# A nanobody against a Pseudomonas elongation factor protein

A leucine on one strand of the target lay at the heart of this site, with glutamates on a neighbouring strand and prolines in the nearby loops. The target was a translation elongation factor EFTu/EF1A C-terminal domain-containing protein from an unclassified Pseudomonas, and the binder was a nanobody. All structures here were computed, and each effect reflects a model's rating of the predicted interface rather than a measurement.

The target: MTTVEAEVTFLAPEQGGRQLGPLLDNQRYRPHLRVPPDPSMLGVEFVAGPEGQSPFGVPVLATIRFVYEPDVSYAALRSGCRFEILEGARMVGYGTVVQRGET

The starting nanobody: EVQLVESGGGQVETGGSLRLSCQASGSLASLQLTAWFRQRPGKEREFVATISNDGATKTYGSSVKGRFTISRDNAKSTVYLQMNSLKPEDTAVYYCYASLGFERSWGQGTQVTVSS

In silico complex, binder last:
């Protein structure tokens, strides 16, 4: 399965984000990404990141796996691509793709 | 654009140590995140280590965890990678990475060669 390295920043609760920063290193955090203006919601899994709950407002580096290949296209998530992190309709963060191992 | 210059690469024996430096143009404190990546022969560039702008959050690739340490010195605008217990598998070109806002910068790379 394809992974990317990305810089991600989570919104604080007062900005509409999560009450506690997500754990990114336990393979249990499975939000969607969206690449505006495309409305498609792209299911992903975070597979690596900082230990413990992620900080708010500070970028961290994370490894993100594309869950629904090949049935869902993740082609837009190339190096330099900016994206939103969603839980349902709620934007909880944003990021930028640093590197993608395969095209 | 932030310019990044790596140094400290070279040849070292298995089990040895090496310290890489990455000098950033301007103030390191204004950079949001800095990291090291490497490209081994015939492989794609892979993540090695990262440090947050305040130095509080560090993350390592599984193959280097426990052997490599990332650090930063804001006064010198420099990010370091201390590499201990080096193995032939660590032979690669090592690249410094930094971001500021949505801009991303890569260094030109420094060669590390670990001989048996």
């Amino acid at each position: 399965m394809t992974t990317v390295e990305a810089e991600v920043t989570f919104l604080a609760p007062e900005q509409g984000g999560r009450q506690l920063g997500p754990l990114l290193d336990n393979q249990r955090y499975r939000p969607h990404l969206r690449v505006p203006p495309d409305p498609s919601m792209l299911g992903v899994e975070f597979v690596a990141g900082p230990e413990g709950q992620s900080p708010f407002g500070v970028p961290v580096l994370a490894t993100i796996r594309f869950v629904y290949e090949p049935d869902v296209s993740y082609a837009a998530l190339r190096s330099g691509c900016r994206f939103e992190i969603l839980e349902g309709a709620r934007m909880v963060g944003y990021g930028t793709v640093v590197q993608r191992g395969e095209t | 654009e932030v310019q990044l210059v790596e140094s400290g690469g070279g040849q070292v024996e298995t089990g040895g140590s090496l310290r890489l430096s990455c000098q950033a143009s301007g103030s390191l404190a204004s950079l949001q995140l800095t990291a090291w990546f490497r490209q081994r022969p015939g492989k794609e560039r892979e993540f090695v280590a990262t440090i947050s702008n305040d130095g509080a959050t560090k993350t390592y690739g599984s193959s280097v965890k426990g052997r490599f340490t990332i650090s930063r010195d804001n006064a010198k605008s420099t990010v370091y990678l201390q590499m201990n217990s080096l193995k032939p598998e660590d032979t690669a070109v090592y690249y410094c990475y930094a971001s500021l806002g949505f801009e991303r910068s890569w260094g030109q790379g420094t060669q590390v060669t670990v001989s048996s």

Numbering runs sequentially along each chain. That leucine was the target's Leu61, and the binder's Leu33, Phe37, Phe47 and Thr50 gathered around it. From CDR3, Tyr97 and Ser99 hydrogen-bonded to the target's Glu7. Each trial made substitutions in the working design, the best so far, and was compared with it.

## L33F + R104N

We began with L33F + R104N, and computed binding went down sharply. Leu33 in CDR1 had rested against the target's Val60 and Leu61, while Arg104 in CDR3 only grazed the region around its Thr96. The variant could not be placed with confidence. A phenyl ring may have crowded the leucine's spot, but the two effects were not separated.

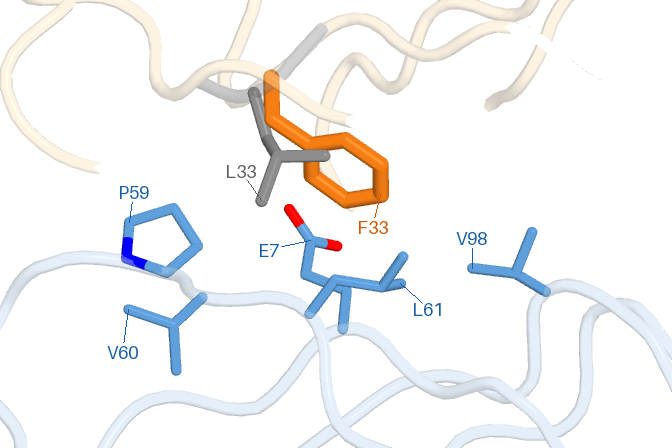
L33F near the target's Val60 and Leu61, with the old side chain gray, the new one orange and target residues blue. Only one of the repeated predictions is pictured each time, with dashes for its possible hydrogen bonds; the description keeps to bonds found in a majority of the models.

## T57I

T57I was predicted to improve binding. In CDR2, threonine had touched the target's Pro50, and isoleucine reached both Pro50 and Pro55. Proline rings offer nonpolar surface, so trading a hydroxyl for more hydrocarbon probably suited them. This became the working design.

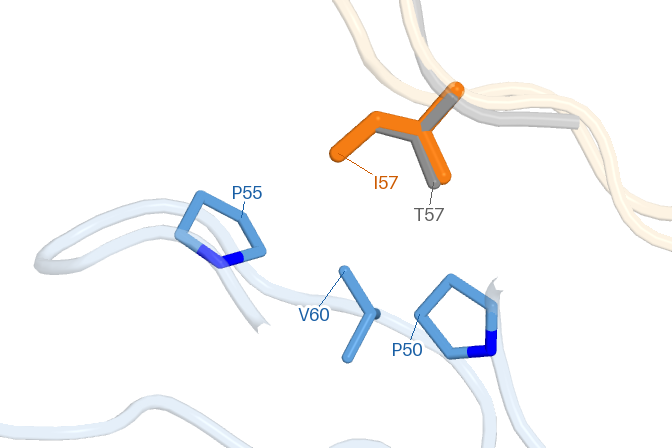
T57I beside the target's Pro50 and Pro55.

## K58T

Next door, K58T left computed binding essentially unchanged. Neither side chain kept a steady contact with the target. Elsewhere, the binder's Arg104 gained a hydrogen bond to the target's Ser79, without evident benefit, and Lys58 stayed.

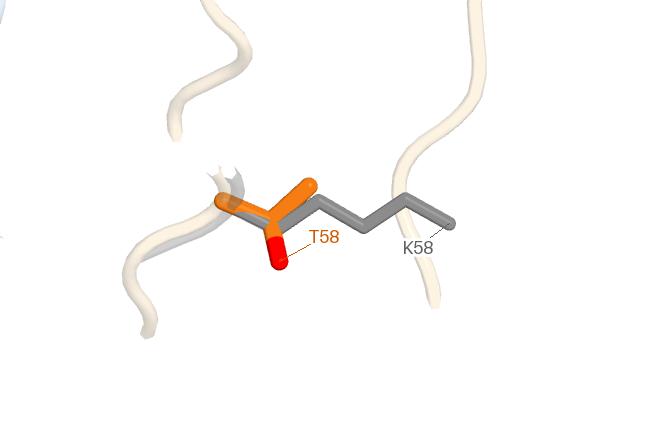
K58T, with no target residue close enough to draw.

## I57W + S99K

With I57W + S99K, the nanobody was predicted to bind far more weakly. Ile57 had covered the target's prolines and Ser99 had hydrogen-bonded to its Glu7; now no reliable arrangement emerged. Lysine might seem a natural partner for glutamate, but either enlarged side chain could have outgrown its space.

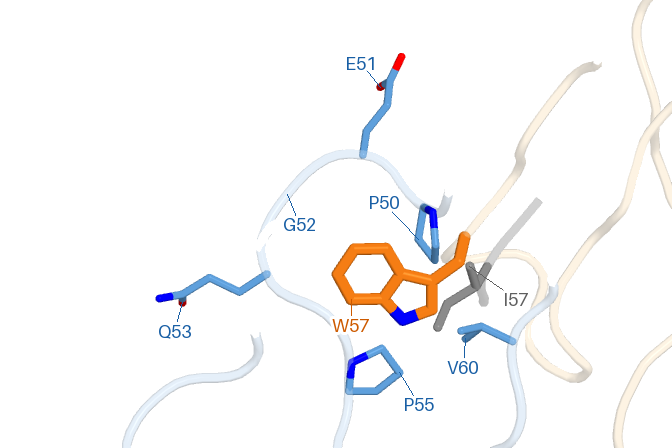
I57W near the target's Pro50, Pro55 and Val60.

## T50K

T50K was predicted to impair binding severely. Thr50 in CDR2 had sat against the target's Leu61, and with lysine the model could not settle on a complex. A long, charged side chain was probably a poor match for this close, nonpolar contact.

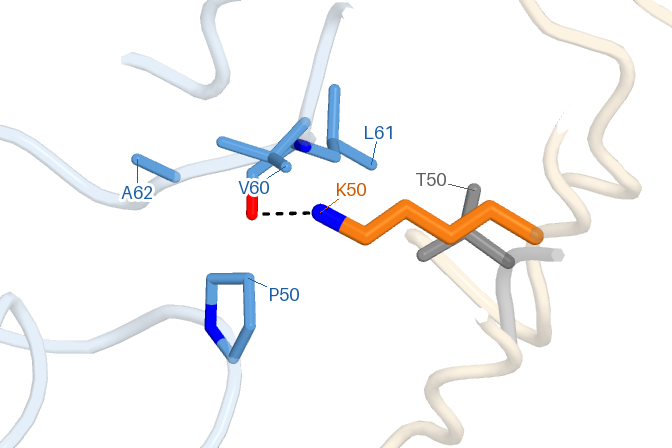
T50K with the target's Pro50, Val60 and Leu61.

## Y97R + F102Q

Computed binding went down steeply with Y97R + F102Q. Tyr97 had hydrogen-bonded to the target's Glu7 and leaned on Val98, while Phe102 lay against its Arg82. Both CDR3 rings were gone, and the pose became uncertain. Losing their flat packing surfaces was a plausible cause, though neither could be blamed individually.

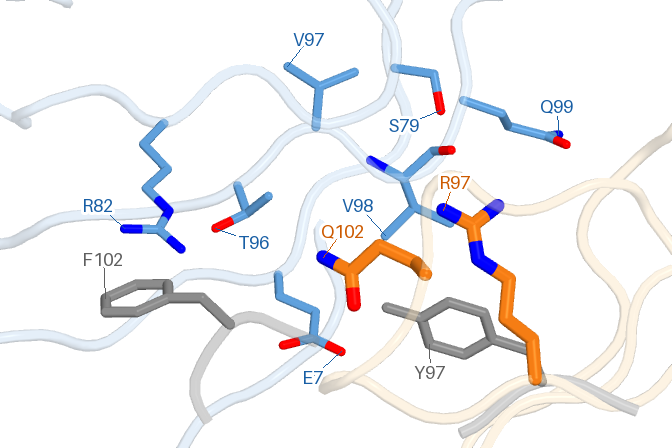
Y97R + F102Q laid onto the earlier pose, near the target's Glu7, Arg82 and Val98.

## R104I

R104I was predicted to bind more weakly. Arginine had lain against the target's Thr96, whereas isoleucine met its Val98. The new hydrophobic contact did not pay, perhaps because a branched side chain sat awkwardly in this part of CDR3.

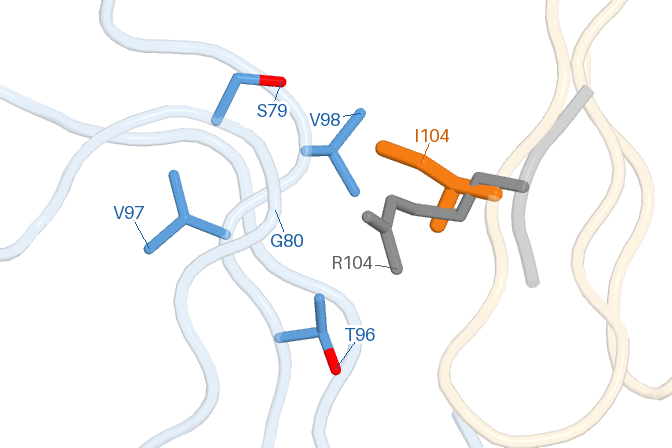
R104I near the target's Thr96 and Val98.

## Q32I + T50V

For Q32I + T50V, computed binding went down a long way. Gln32 in CDR1 had only brushed the target's Pro59, and Thr50 had met its Leu61. No dependable pose remained. Valine is nearly threonine's shape, so the hydroxyl may have mattered, but Ile32 could equally have been responsible.

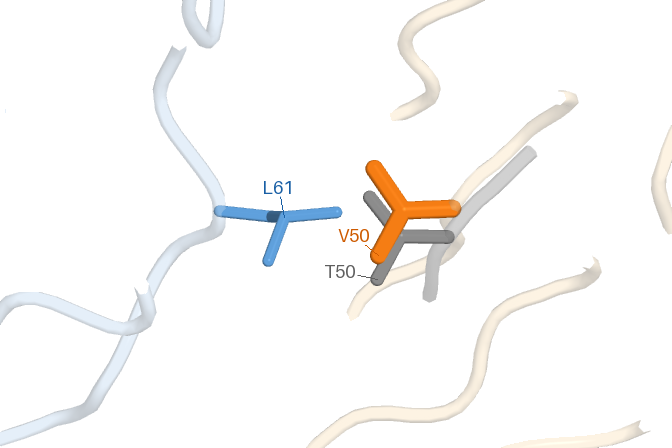
T50V beside the target's Leu61.

## I57V + R104I

I57V + R104I was predicted to impair binding greatly. The contacts at stake were Ile57 with the target's prolines and Arg104 with its Thr96, and the variant found no convincing fit. R104I alone had cost less, suggesting that shortening Ile57 added to the loss.

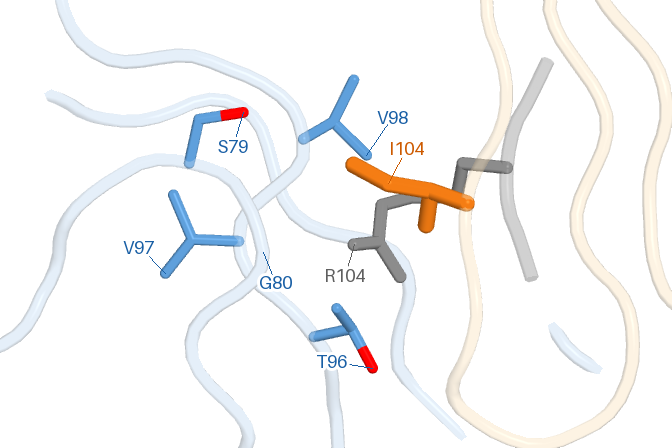
R104I with the target's Thr96, Val97 and Val98.

## Q32I + T50W

The pair Q32I + T50W was predicted to bind much more weakly, and its placement was unreliable. Tryptophan may have been too large for threonine's place against the target's Leu61. Again, however, Ile32 came along, so the cause stayed ambiguous.

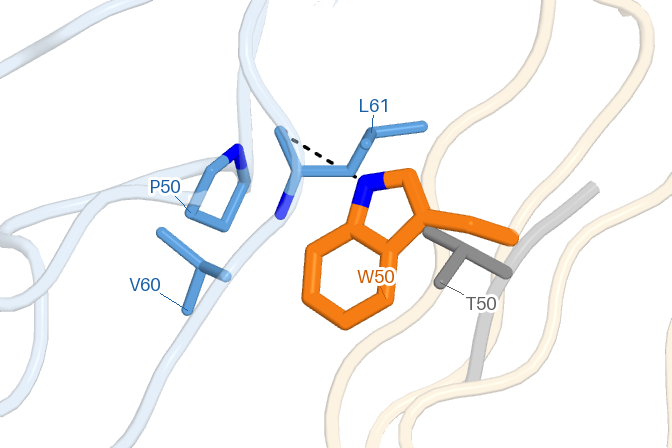
T50W near the target's Pro50, Val60 and Leu61.

## L33P

Computed binding went down heavily with L33P. In the working design, Leu33 touched the target's Glu7, Val60 and Leu61; with proline, no trustworthy complex formed in the model. Proline has less reach and constrains the backbone, and either property could have upset a close fit.

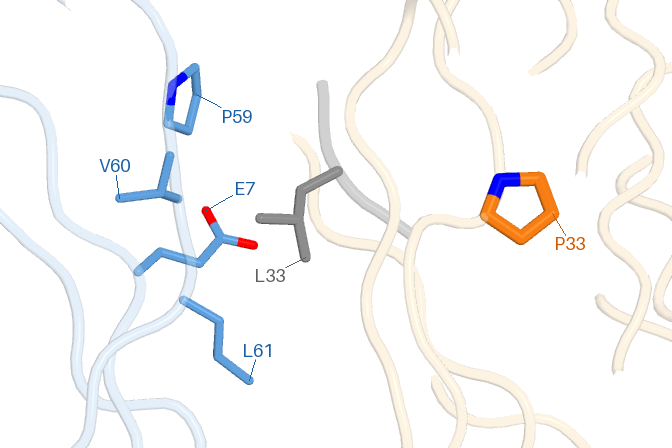
L33P laid onto the earlier pose, near the target's Glu7, Val60 and Leu61.

## Q32M

Q32M was predicted to impair binding. Glutamine's faint contact with the target's Pro59 disappeared, and the binder's Leu33 touched that proline instead. Methionine found no steady partner, so its added hydrophobicity apparently bought nothing.

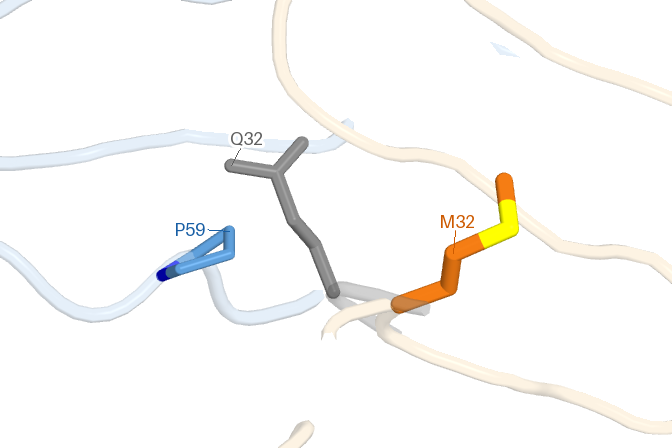
Q32M near the target's Pro59.

## R104G

With R104G, computed binding went up. Arginine's contact with the target's Thr96 was lost and glycine made no steady replacement, so contacts did not explain the gain. Since isoleucine had fared worse here, CDR3 may have benefited from less bulk or a freer backbone. Gly104 joined Ile57 in the working design.

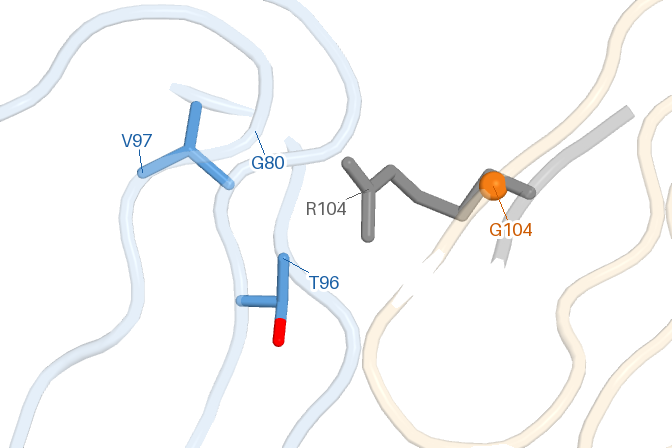
R104G near the target's Gly80, Thr96 and Val97.

## L31F

L31F was predicted to bind more weakly. Neither residue at this CDR1 position held a steady contact with the target. Any effect was presumably indirect, perhaps through the shape of the loop.

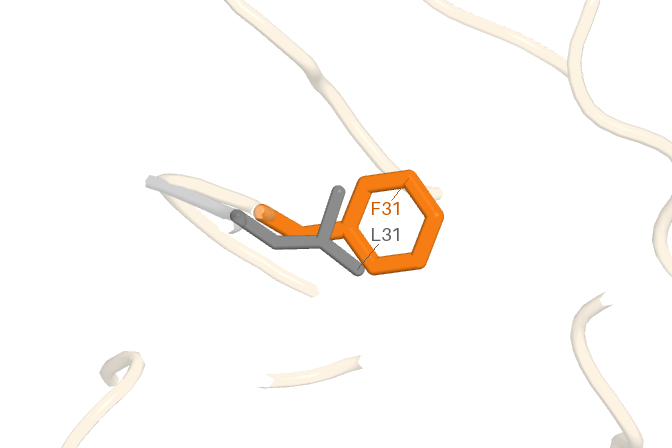
L31F, with no target residue within drawing range.

## Q32D + L100R

Q32D + L100R was predicted to improve binding. Gln32 by now rested on the target's Pro59, and aspartate kept that contact while bringing a like charge close to its Glu7. Position 100 in CDR3 had no steady partner before or after, and the binder's Leu33 lost the target's Val60. These contacts did not account for the gain, and neither substitution could claim it alone. Both entered the working design.

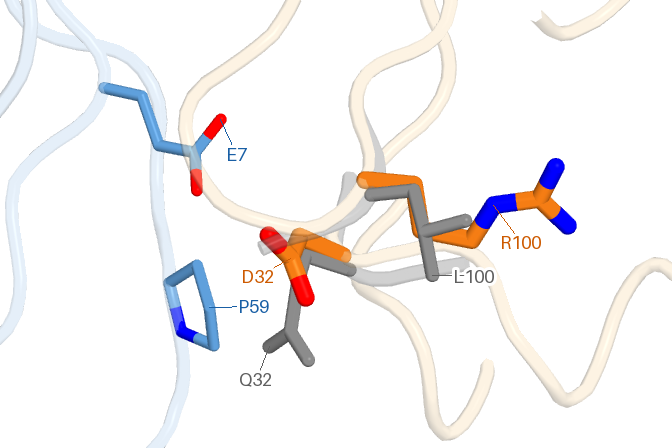
Q32D + L100R with the target's Glu7 and Pro59.

## L31F in the new background

When L31F was made in this updated design, computed binding went down again. Position 31 still made no steady target contact, so the preference for leucine held without a direct explanation.

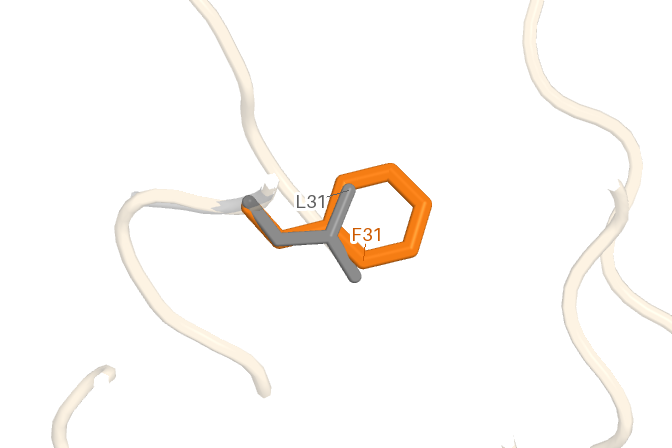
L31F in the updated design, with no target residue near enough to show.

## S99Y

S99Y was predicted to impair binding drastically. Serine had hydrogen-bonded to the target's Glu7, and tyrosine left the pose unresolved. It also has a hydroxyl, but at the far end of a ring. Together with the earlier lysine variant, this suggested room for only a short donor.

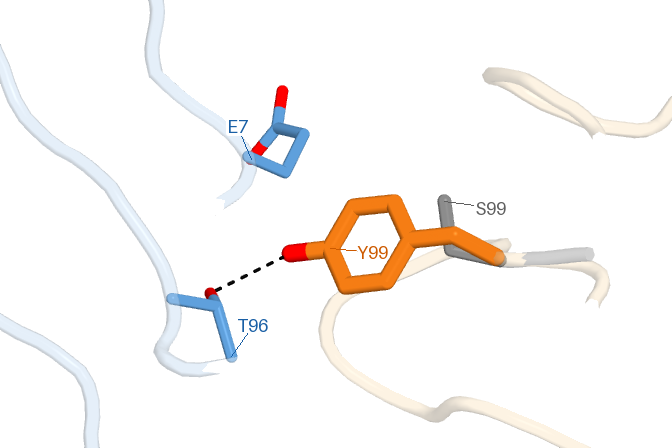
S99Y near the target's Glu7 and Thr96.

## L31F + E103D

L31F + E103D was predicted to bind far more weakly. Neither position touched the target steadily, before or after, although the binder's Leu33 regained the target's Val60. The loss exceeded that of L31F alone, implicating Asp103 in CDR3 or the combination, for reasons the contacts did not reveal.

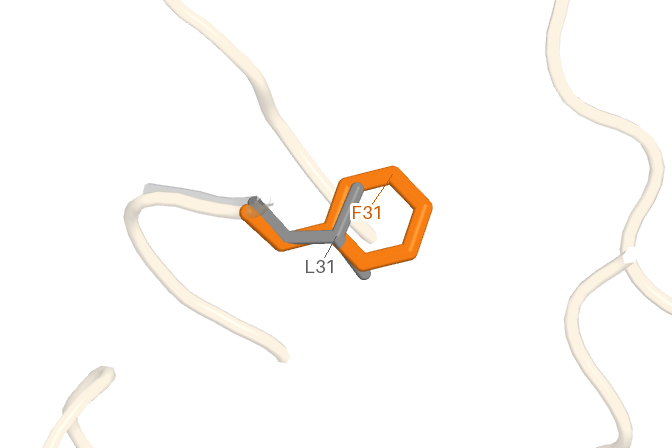
L31F, shown without target residues because none lies close enough.

## Y97H

Computed binding went down sharply with Y97H. At this stage Tyr97 lay against the target's Val98, without its earlier hydrogen bond, and histidine gave no confident placement. A smaller, more polar ring probably covered the valine poorly, consistent with the earlier arginine variant.

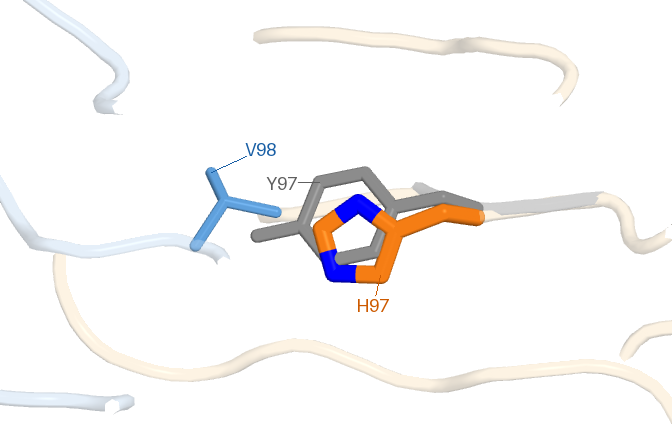
Y97H laid onto the earlier pose beside the target's Val98.

## The final design and what the target favored

The best design carried Q32D + T57I + L100R + R104G. It was predicted to bind far more tightly than the start, with a confidently modelled interface.

Its sequence: EVQLVESGGGQVETGGSLRLSCQASGSLASLDLTAWFRQRPGKEREFVATISNDGAIKTYGSSVKGRFTISRDNAKSTVYLQMNSLKPEDTAVYYCYASRGFEGSWGQGTQVTVSS

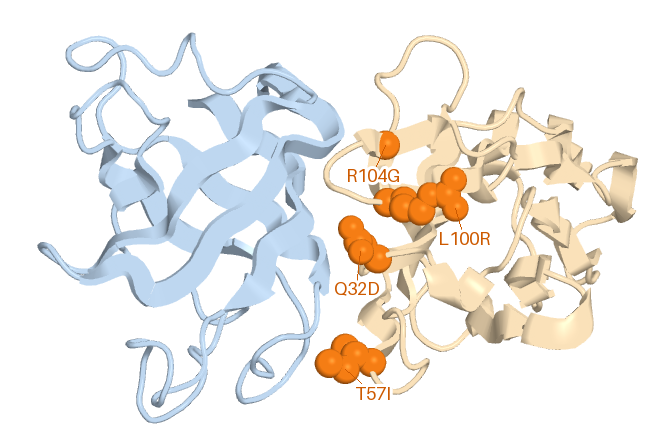
The final complex, with the target pale blue, the binder pale orange and the changed side chains as orange spheres.

The predictions favored closely fitted side chains around the target's Leu61, with leucine at binder position 33 and threonine at 50. They favored isoleucine at 57 against the target's Pro50 and Pro55, a short hydrogen-bonding serine at 99 for its Glu7, and tyrosine at 97 over its Val98. Phe102 lay against the target's Arg82 and Tyr94, though it was never changed alone.

The binder's framework supplied the rest, untested by substitution. Phe37, Phe47 and Trp106 covered the strands, Arg45 hydrogen-bonded to the target's Gln99, Glu44 to the backbone of its Glu102, and Lys65 formed a salt bridge with its Glu51.

At the binder's periphery, the predictions favored glycine at 104, leucine at 31, and Asp32 together with Arg100. They argued against proline at 33, lysine at 50, histidine at 97 and bulk at 99. Added hydrophobicity helped computed binding at the target's proline pair, but isoleucine at 104 and methionine at 32 were substitutions to avoid.